The target is a CN hydrolase domain-containing protein from Eumetazoa.

Target sequence: MKNMLKILWNTTVVISDTGNVIGKHRKNHIPRVGDFNESNYYMEGNTGHPVFATRYGKIAINICFGRHHVLNWMMFGLNGAEIVFNPSATIAAEAGSEYMWNIEARNAAITNCYFTAAINRVGYEEFPNEFTSADGKPAHKDLGLFYGSSYFCGPDGVRCPGLSRTKDGLLIGVMDLNMNRQIKDRRCYYMTQRLDMYADSLRKVLDLDYKAQVVNENDK

Starting binder: GRIPVPRLQPEDARKIRILQIEPADDDELEVTVYTKKGETITFRVSADSTGDEIAEEVVRRLR

The two are predicted to dock like this:
Amino acid sequence: MKNMLKILWNTTVVISDTGNVIGKHRKNHIPRVGDFNESNYYMEGNTGHPVFATRYGKIAINICFGRHHVLNWMMFGLNGAEIVFNPSATIAAEAGSEYMWNIEARNAAITNCYFTAAINRVGYEEFPNEFTSADGKPAHKDLGLFYGSSYFCGPDGVRCPGLSRTKDGLLIGVMDLNMNRQIKDRRCYYMTQRLDMYADSLRKVLDLDYKAQVVNENDK
Amino acid sequence: GRIPVPRLQPEDARKIRILQIEPADDDELEVTVYTKKGETITFRVSADSTGDEIAEEVVRRLR
């Protein structure tokens, strides 16, 4: 009889239109601060950057906090994603979160030539008992206001006006995946990426003796 | 949940980039259509409207 390991992952499951499980993706980037300090509960994911090929298109999921990581978006793109979802539960009180919301999934759509769906819940949430976070603040009963503002963005950088901050709503996007190919051909971003250079540079940054490439204004 | 899902025929869906439906008042829904031509069309329907009724009104306003 084996001892069970207590390992928890924040996970998205992909289910086909016929009810079959296609696969799953485990959240790669776990927040470490405030009321959303998930690192006390969840391990970093171990499923890489899967793209799920469906009869309707190739989809991927960048889970919540992963939207802050440019390389996470890029790896889904390099794996052939045509639509990338970012399901989130983020709040107005979290430093800078709401100001960045319009930028991150939109930039990813542009730079990776795919559609994005930025999805955030709405509403105010309280719990029956007070709790604390590891940020040193007093006990409190709430997580704050989830600011909604869900939107779709195309590879052309055009987004819809977006849903309310405060009300549930329905957003239906018509995503013409021919646009992905047309944008890729017109902008040629993939031909100018220089991934070999970046792979080398990133490897060097991991060395213990890495020296930052800084040109001092006083050097000649 | 509570918001009905309109189903559009392919020929009508091609004219639309985004369809957005939100509660406006207790008895109404606000429907916004963002077209591929860049137009924005906004109207209200009863909160009791079905998805089919909303789809019919969207089609009528696109003409």
């Amino acid at each position: 009889m084996k001892n069970m390991l207590k390992i928890l992952w924040n996970t998205t499951v992909v289910i086909s239109d016929t009810g079959n499980v296609i696969g799953k993706h485990r959240k790669n980037h776990i927040p470490r601060v405030g009321d959303f300090n998930e690192s006390n509960y969840y391990m970093e994911g171990n499923t890489g950057h899967p793209v799920f090929a469906t009869r309707y298109g190739k989809i991927a999921i960048n889970i919540c906090f992963g939207r802050h990581h440019v390389l996470n978006w890029m790896m889904f793109g390099l794996n052939g994603a045509e639509i990338v979802f970012n399901p989130s539960a983020t709040i107005a009180a979290e430093a800078g979160s709401e100001y960045m919301w319009n930028i991150e999934a939109r930039n990813a759509a542009i730079t990776n030539c795919y559609f994005t769906a930025a999805i955030n819940r709405v509403g105010y949430e309280e719990f029956p008992n007070e709790f604390t976070s590891a940020d040193g603040k007093p006990a409190h009963k709430d997580l704050g206001l989830f600011y909604g503002s869900s939107y779709f963005c195309g590879p052309d950088g055009v987004r819809c006006p977006g849903l309310s901050r405060t009300k549930d709503g329905l957003l239906i996007g018509v995503m013409d995946l021919n646009m992905n190919r047309q944008i890729k051909d017109r902008r040629c971003y993939y031909m100018t990426q220089r991934l070999d250079m970046y792979a080398d540079s990133l490897r060097k940054v991991l060395d213990l003796d890495y020296k930052a490439q800084v040109v001092n204004e006083n050097d000649k | 949940g509570r918001i009905p899902v309109p189903r559009l025929q392919p020929e009508d869906a091609r004219k639309i980039r985004i369809l957005q439906i939100e509660p406006a008042d207790d008895d109404e829904l606000e429907v916004t259509v963002y077209t591929k031509k860049g137009e924005t069309i906004t109207f209200r329907v009863s909160a009791d409207s079905t998805g089919d009724e909303i789809a019919e009104e969207v089609v009528r306003r696109l003409r």

Every structure and binding outcome described here is computed rather than measured.

Q: What does R17E, in the binder's first strand, do?

A: Predicted affinity is about the same, so the starting design remains the current lead. Glu17 gives up arginine's salt bridge to the target's Asp156 and its contacts with Val158, but keeps the backbone hydrogen bonding to Val174. That backbone pairing may matter more than the charge.

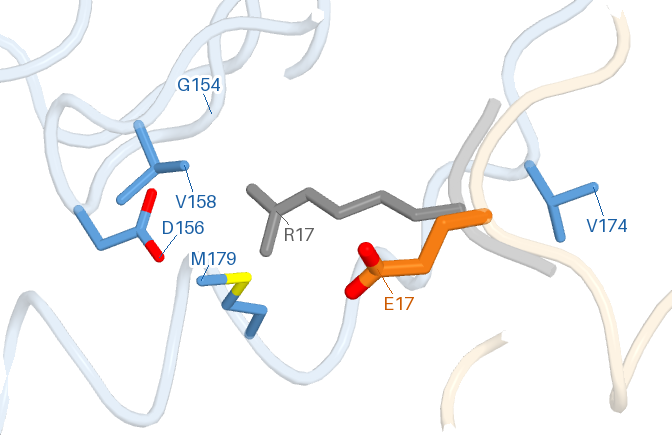
R17E near the target's Asp156, Val158 and Val174, with the old side chain gray, the new one orange and target residues blue. Here and below, any dashes link polar atoms that lie close in one sampled model; the text follows the consensus of the predictions, so the two can differ.

Q: How do P6N, in a binder loop, and L19M, in the first strand, fare together?

A: The variant is predicted to bind more weakly and is dropped. Pro6 and Leu19 both rested against the target's Ile172, with Leu19 also pairing backbones with it. Now the binder cannot be placed reliably. Losing proline's rigidity or leucine's branched shape could be responsible.

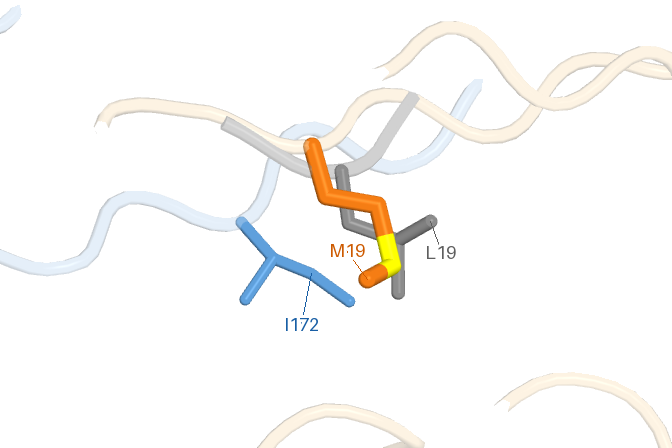
L19M beside the target's Ile172.

Q: What about A13I, in the binder's first helix?

A: Predicted affinity hardly moves, and Ala13 stays. Alanine only grazed the target's Val174, while isoleucine settles against it, to no evident benefit.

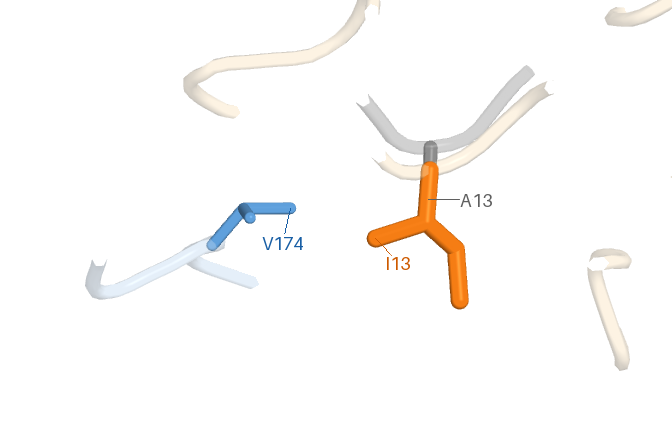
A13I beside the target's Val174.

Q: What happens with I3L, in the binder's opening loop?

A: The modelled interaction is essentially unchanged, so Ile3 is retained. These similarly sized hydrophobic side chains both lie against the target's Gly169 and Leu170.

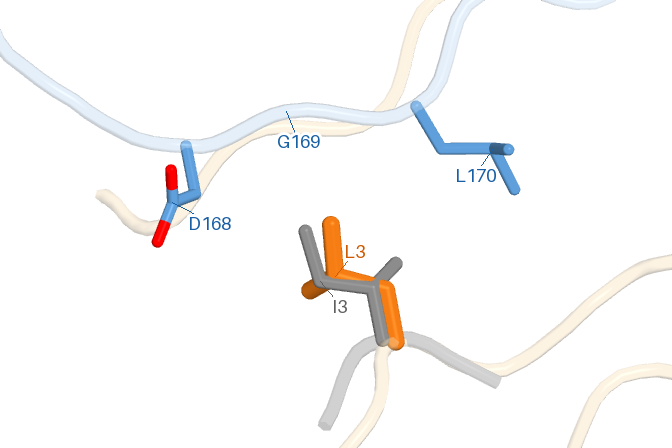
I3L with the target's Asp168, Gly169 and Leu170.

Q: What comes of two binder loop changes, V5F and I16L?

A: Predicted affinity is higher, and this variant becomes the current lead. Val5 skimmed the target's Leu170 and Ile172, whereas Phe5 makes fuller contact with both. Leu16 likewise meets the target's Val174 more closely than isoleucine did. Covering these hydrophobic residues plausibly helps, even though the binder's Ile18 loses touch with the target's Phe152. Neither change is tested alone here.

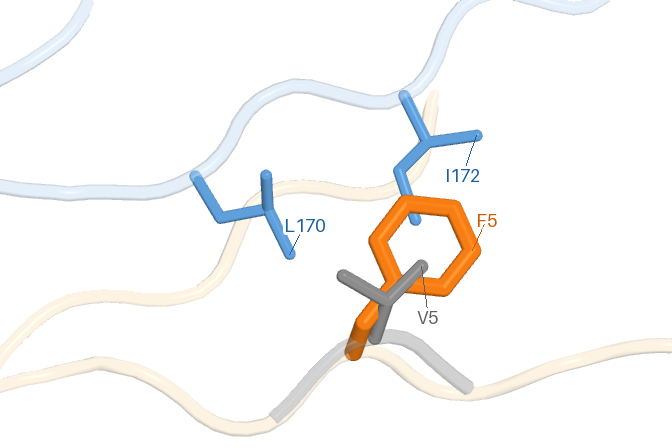
V5F with the target's Leu170 and Ile172.

Q: How does the binder respond to I3K with R17F?

A: The modelled interaction gets much weaker, and both changes are discarded. Ile3 lay against the target's Gly169 and Leu170, and Arg17 engaged Asp156, Val158 and Val174, but no dependable binding arrangement emerges now. A charge beside Leu170 or a bulky ring at binder position 17 could be the trouble.

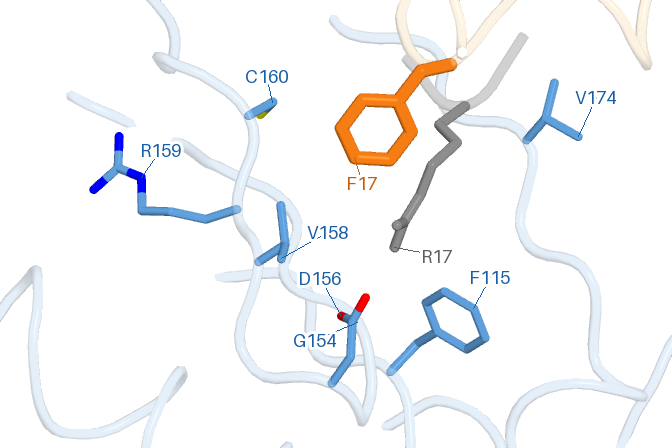
R17F among the target's Asp156, Val158, Cys160 and Val174.

Q: What does I18Q do in the binder's first strand?

A: This variant is predicted to bind more tightly and takes over as the current lead. Gln18 preserves isoleucine's contacts with the target's Cys160 and Leu171, and adds a hydrogen bond to the Pro161 backbone. The site seems to suit a polar tip on a carbon stem.

Elsewhere, the binder's Glu22 and Pro23 gain hydrogen bonds to the target's Ser164 and Lys167, while Arg17 picks up Cys160 and loses its Asp156 salt bridge. The benefit may therefore be spread along the strand.

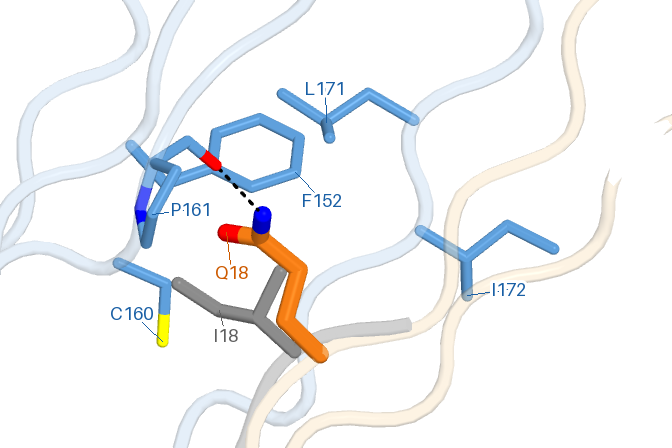
I18Q with the target's Cys160, Pro161 and Leu171.

Q: What happens when L16I restores the binder's original loop residue?

A: Predicted affinity holds steady, and the current lead keeps Leu16. Both side chains now sit against the target's Val174. This suggests that Phe5 supplied more of the earlier gain, although the background has since changed.

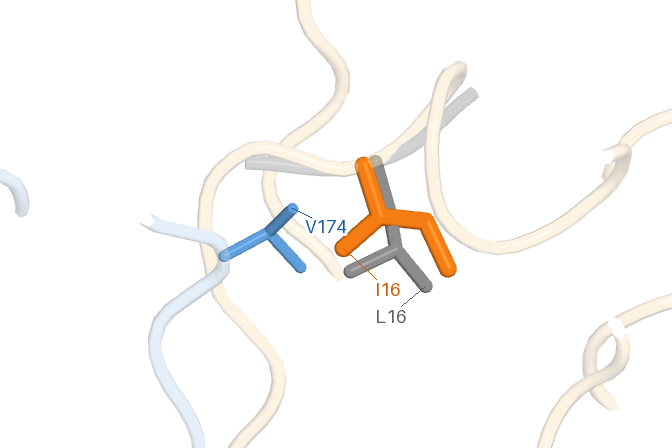
L16I beside the target's Val174.

Q: How do R17W and Q20Y, both in the first strand, work out?

A: Predicted affinity is far lower, so neither is kept. Trp17 adds the target's Val158 and Arg159 to arginine's contact with Cys160. Tyr20 retains glutamine's hydrogen bond to the Gly162 backbone and its contacts with Leu163 and Leu171, and also presses against Cys160 and Gly162.

However, the binder's Gln18 loses its hydrogen bond to Pro161, and Glu22 loses one to Ser164. One or both rings may nudge the strand out of position.

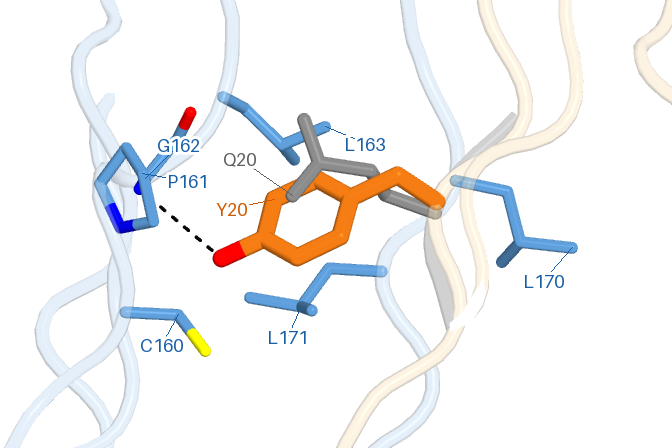
Q20Y with the target's Cys160, Gly162, Leu163 and Leu171.

Q: What if Q18E puts a charge in the binder's first strand?

A: The modelled interaction is about as strong, and Gln18 remains. Glutamate keeps the contacts with the target's Cys160 and Leu171 and adds Phe152, but lacks the hydrogen bond to Pro161. That bond alone is thus unlikely to explain glutamine's advantage over isoleucine.

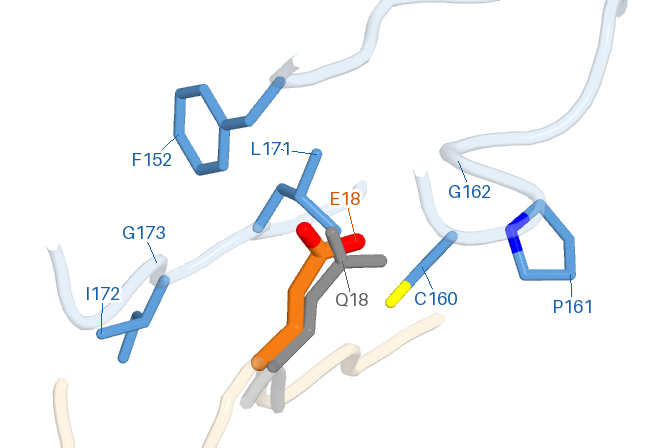
Q18E with the target's Phe152, Cys160, Pro161 and Leu171.

Q: And Q20K, two residues along?

A: The modelled interaction gets stronger, making this the current lead. Like glutamine, Lys20 hydrogen bonds to the target's Gly162 backbone and lies along Leu163 and Leu171. Its long stem and charged amine seem suited to those two jobs. The binder's Arg17 regains its salt bridge to the target's Asp156, while Glu22 loses a hydrogen bond to Ser164. These contacts do not clearly explain the gain.

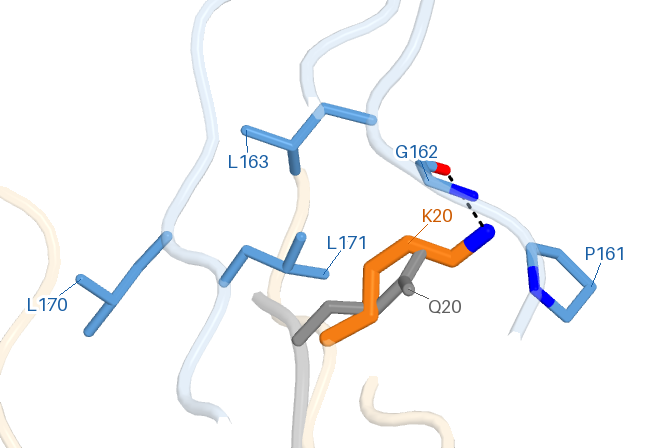
Q20K with the target's Gly162, Leu163 and Leu171.

Q: What is the effect of E22Q, further down the same strand?

A: There is little difference in predicted affinity, so Glu22 stays. Either residue touches the target's Leu163 and hydrogen bonds to the Ser164 backbone, suggesting that the charge is dispensable. The binder's Arg17 also slips away from the target's Val158.

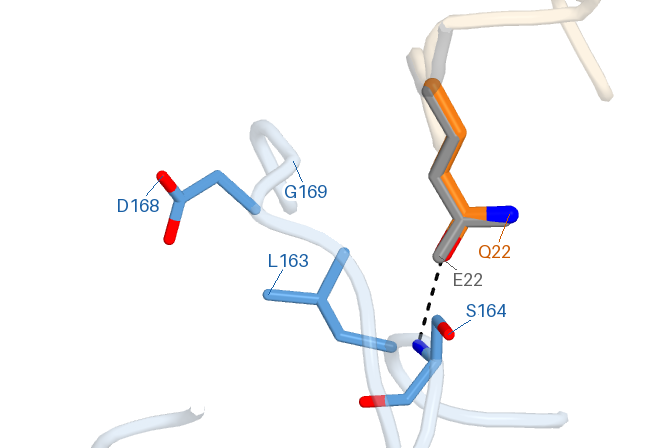
E22Q with the target's Leu163 and Ser164.

Q: What about R17N together with Y34F, in the binder's second strand?

A: The variant is predicted to bind about as tightly, and the current lead stands. Asn17 sheds arginine's contacts with the target's Asp156, Val158 and Cys160, keeping only the backbone pairing with Val174. Phe34 covers the target's Cys160 and Pro161 as tyrosine did. Both the salt bridge and the hydroxyl appear optional.

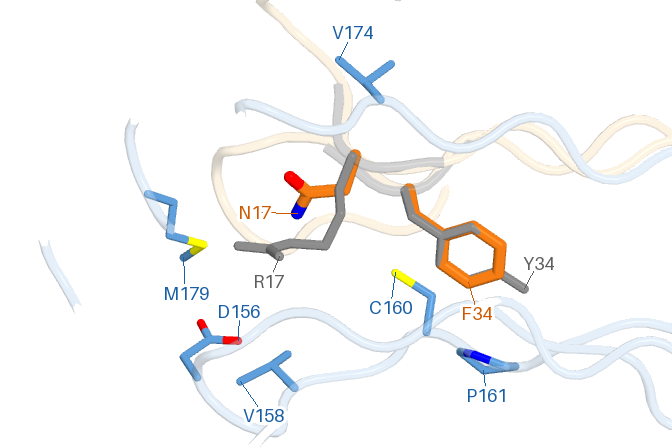
R17N and Y34F with the target's Asp156, Cys160, Pro161 and Val174.

Q: What does pairing E22Q with A24D in the first strand do?

A: Predicted affinity is much lower, and the pair is set aside. Glu22 contacted the target's Leu163 and Ser164, and Ala24 had no consistent partner. The variant's position on the target is now uncertain. Since E22Q alone was tolerated, suspicion falls on Asp24, which might disfavor the strand shape or be repelled by the target's Asp168.

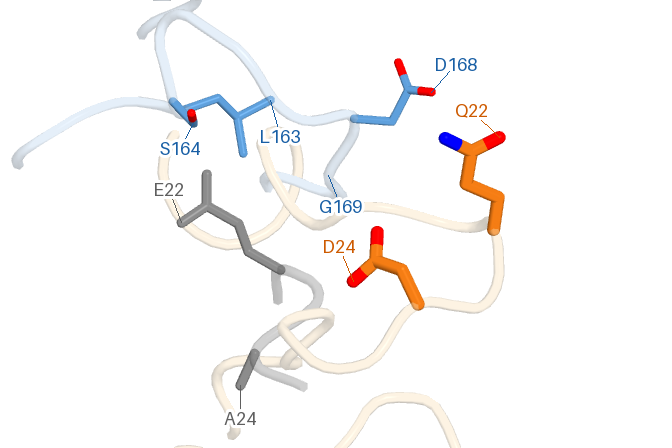
E22Q and A24D laid onto the current lead's pose, with the target's Leu163, Ser164 and Asp168.

Q: How does P23V, also in the first strand, fare?

A: The modelled interaction stays level, and Pro23 is kept. Proline only brushed the target's Lys167 and Asp168. Valine, which has the backbone NH that proline lacks, pairs backbones with Asp168, and the binder's Glu22 regains a hydrogen bond to Ser164. Why this brings no gain is unclear.

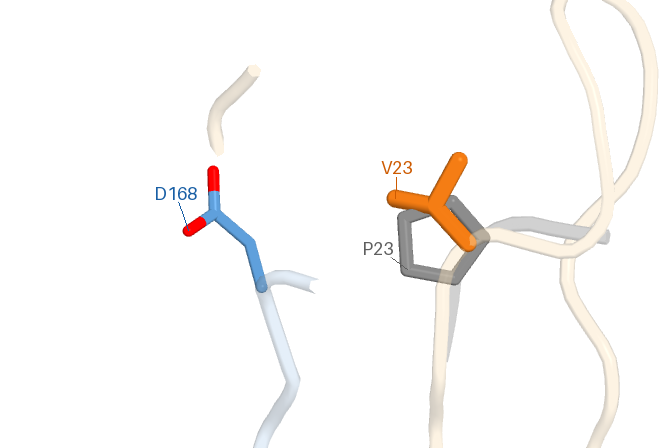
P23V beside the target's Asp168.

Q: What does K20F do in the middle of that strand?

A: The variant is predicted to bind far more weakly, so Lys20 stays. Phenylalanine still touches the target's Leu163 and Leu171 but cannot supply lysine's hydrogen bond to the Gly162 backbone. Tyr20 kept that bond and its variant also fared poorly, albeit alongside R17W, so ring bulk may matter too.

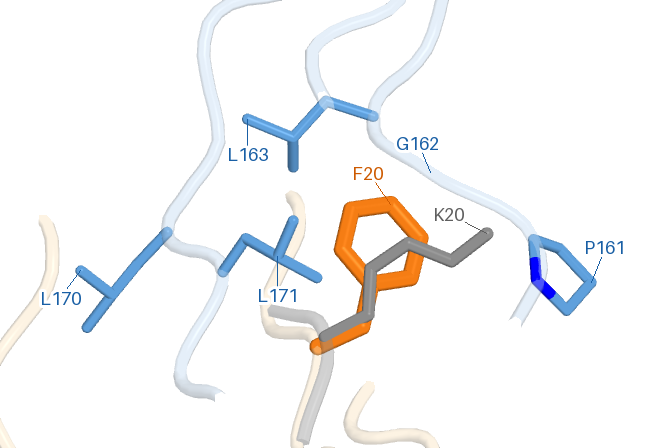
K20F with the target's Gly162, Leu163 and Leu171.

The best design overall carries V5F, I16L, I18Q and Q20K. It has a confidently modelled interface and is predicted to bind far more tightly than the starting design.

Final binder: GRIPFPRLQPEDARKLRQLKIEPADDDELEVTVYTKKGETITFRVSADSTGDEIAEEVVRRLR

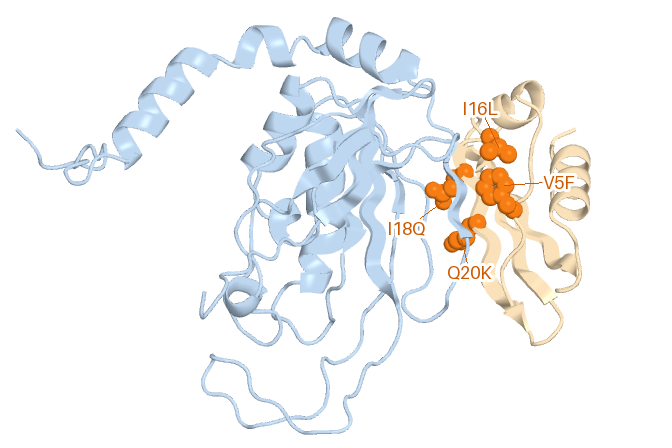
The whole final complex, with the target pale blue, the binder pale orange and side chains that differ from the start as orange spheres.

For this target, the predictions favor a binder strand whose residues 17, 19 and 21 pair backbones with the target's Val174, Ile172 and Leu170. Hydrophobic side chains cover those same target residues, through the binder's Ile3, Phe5, Pro6, Leu16, Leu19 and Ile21. Leucine and isoleucine are interchangeable at binder positions 3 and 16, and either tyrosine or phenylalanine at 34 covers the target's Cys160 and Pro161.

Along the target's loop from Cys160 to Ser164, the predictions favor flexible side chains with polar tips: glutamine or glutamate at binder positions 18 and 22, and lysine at 20. The salt bridge from binder position 17 appears expendable.

They argue against an aromatic ring at binder position 20 and probably aspartate at 24. Rings at 17, lysine at 3, asparagine at 6 and methionine at 19 also deserve caution, though each was tried only alongside another change.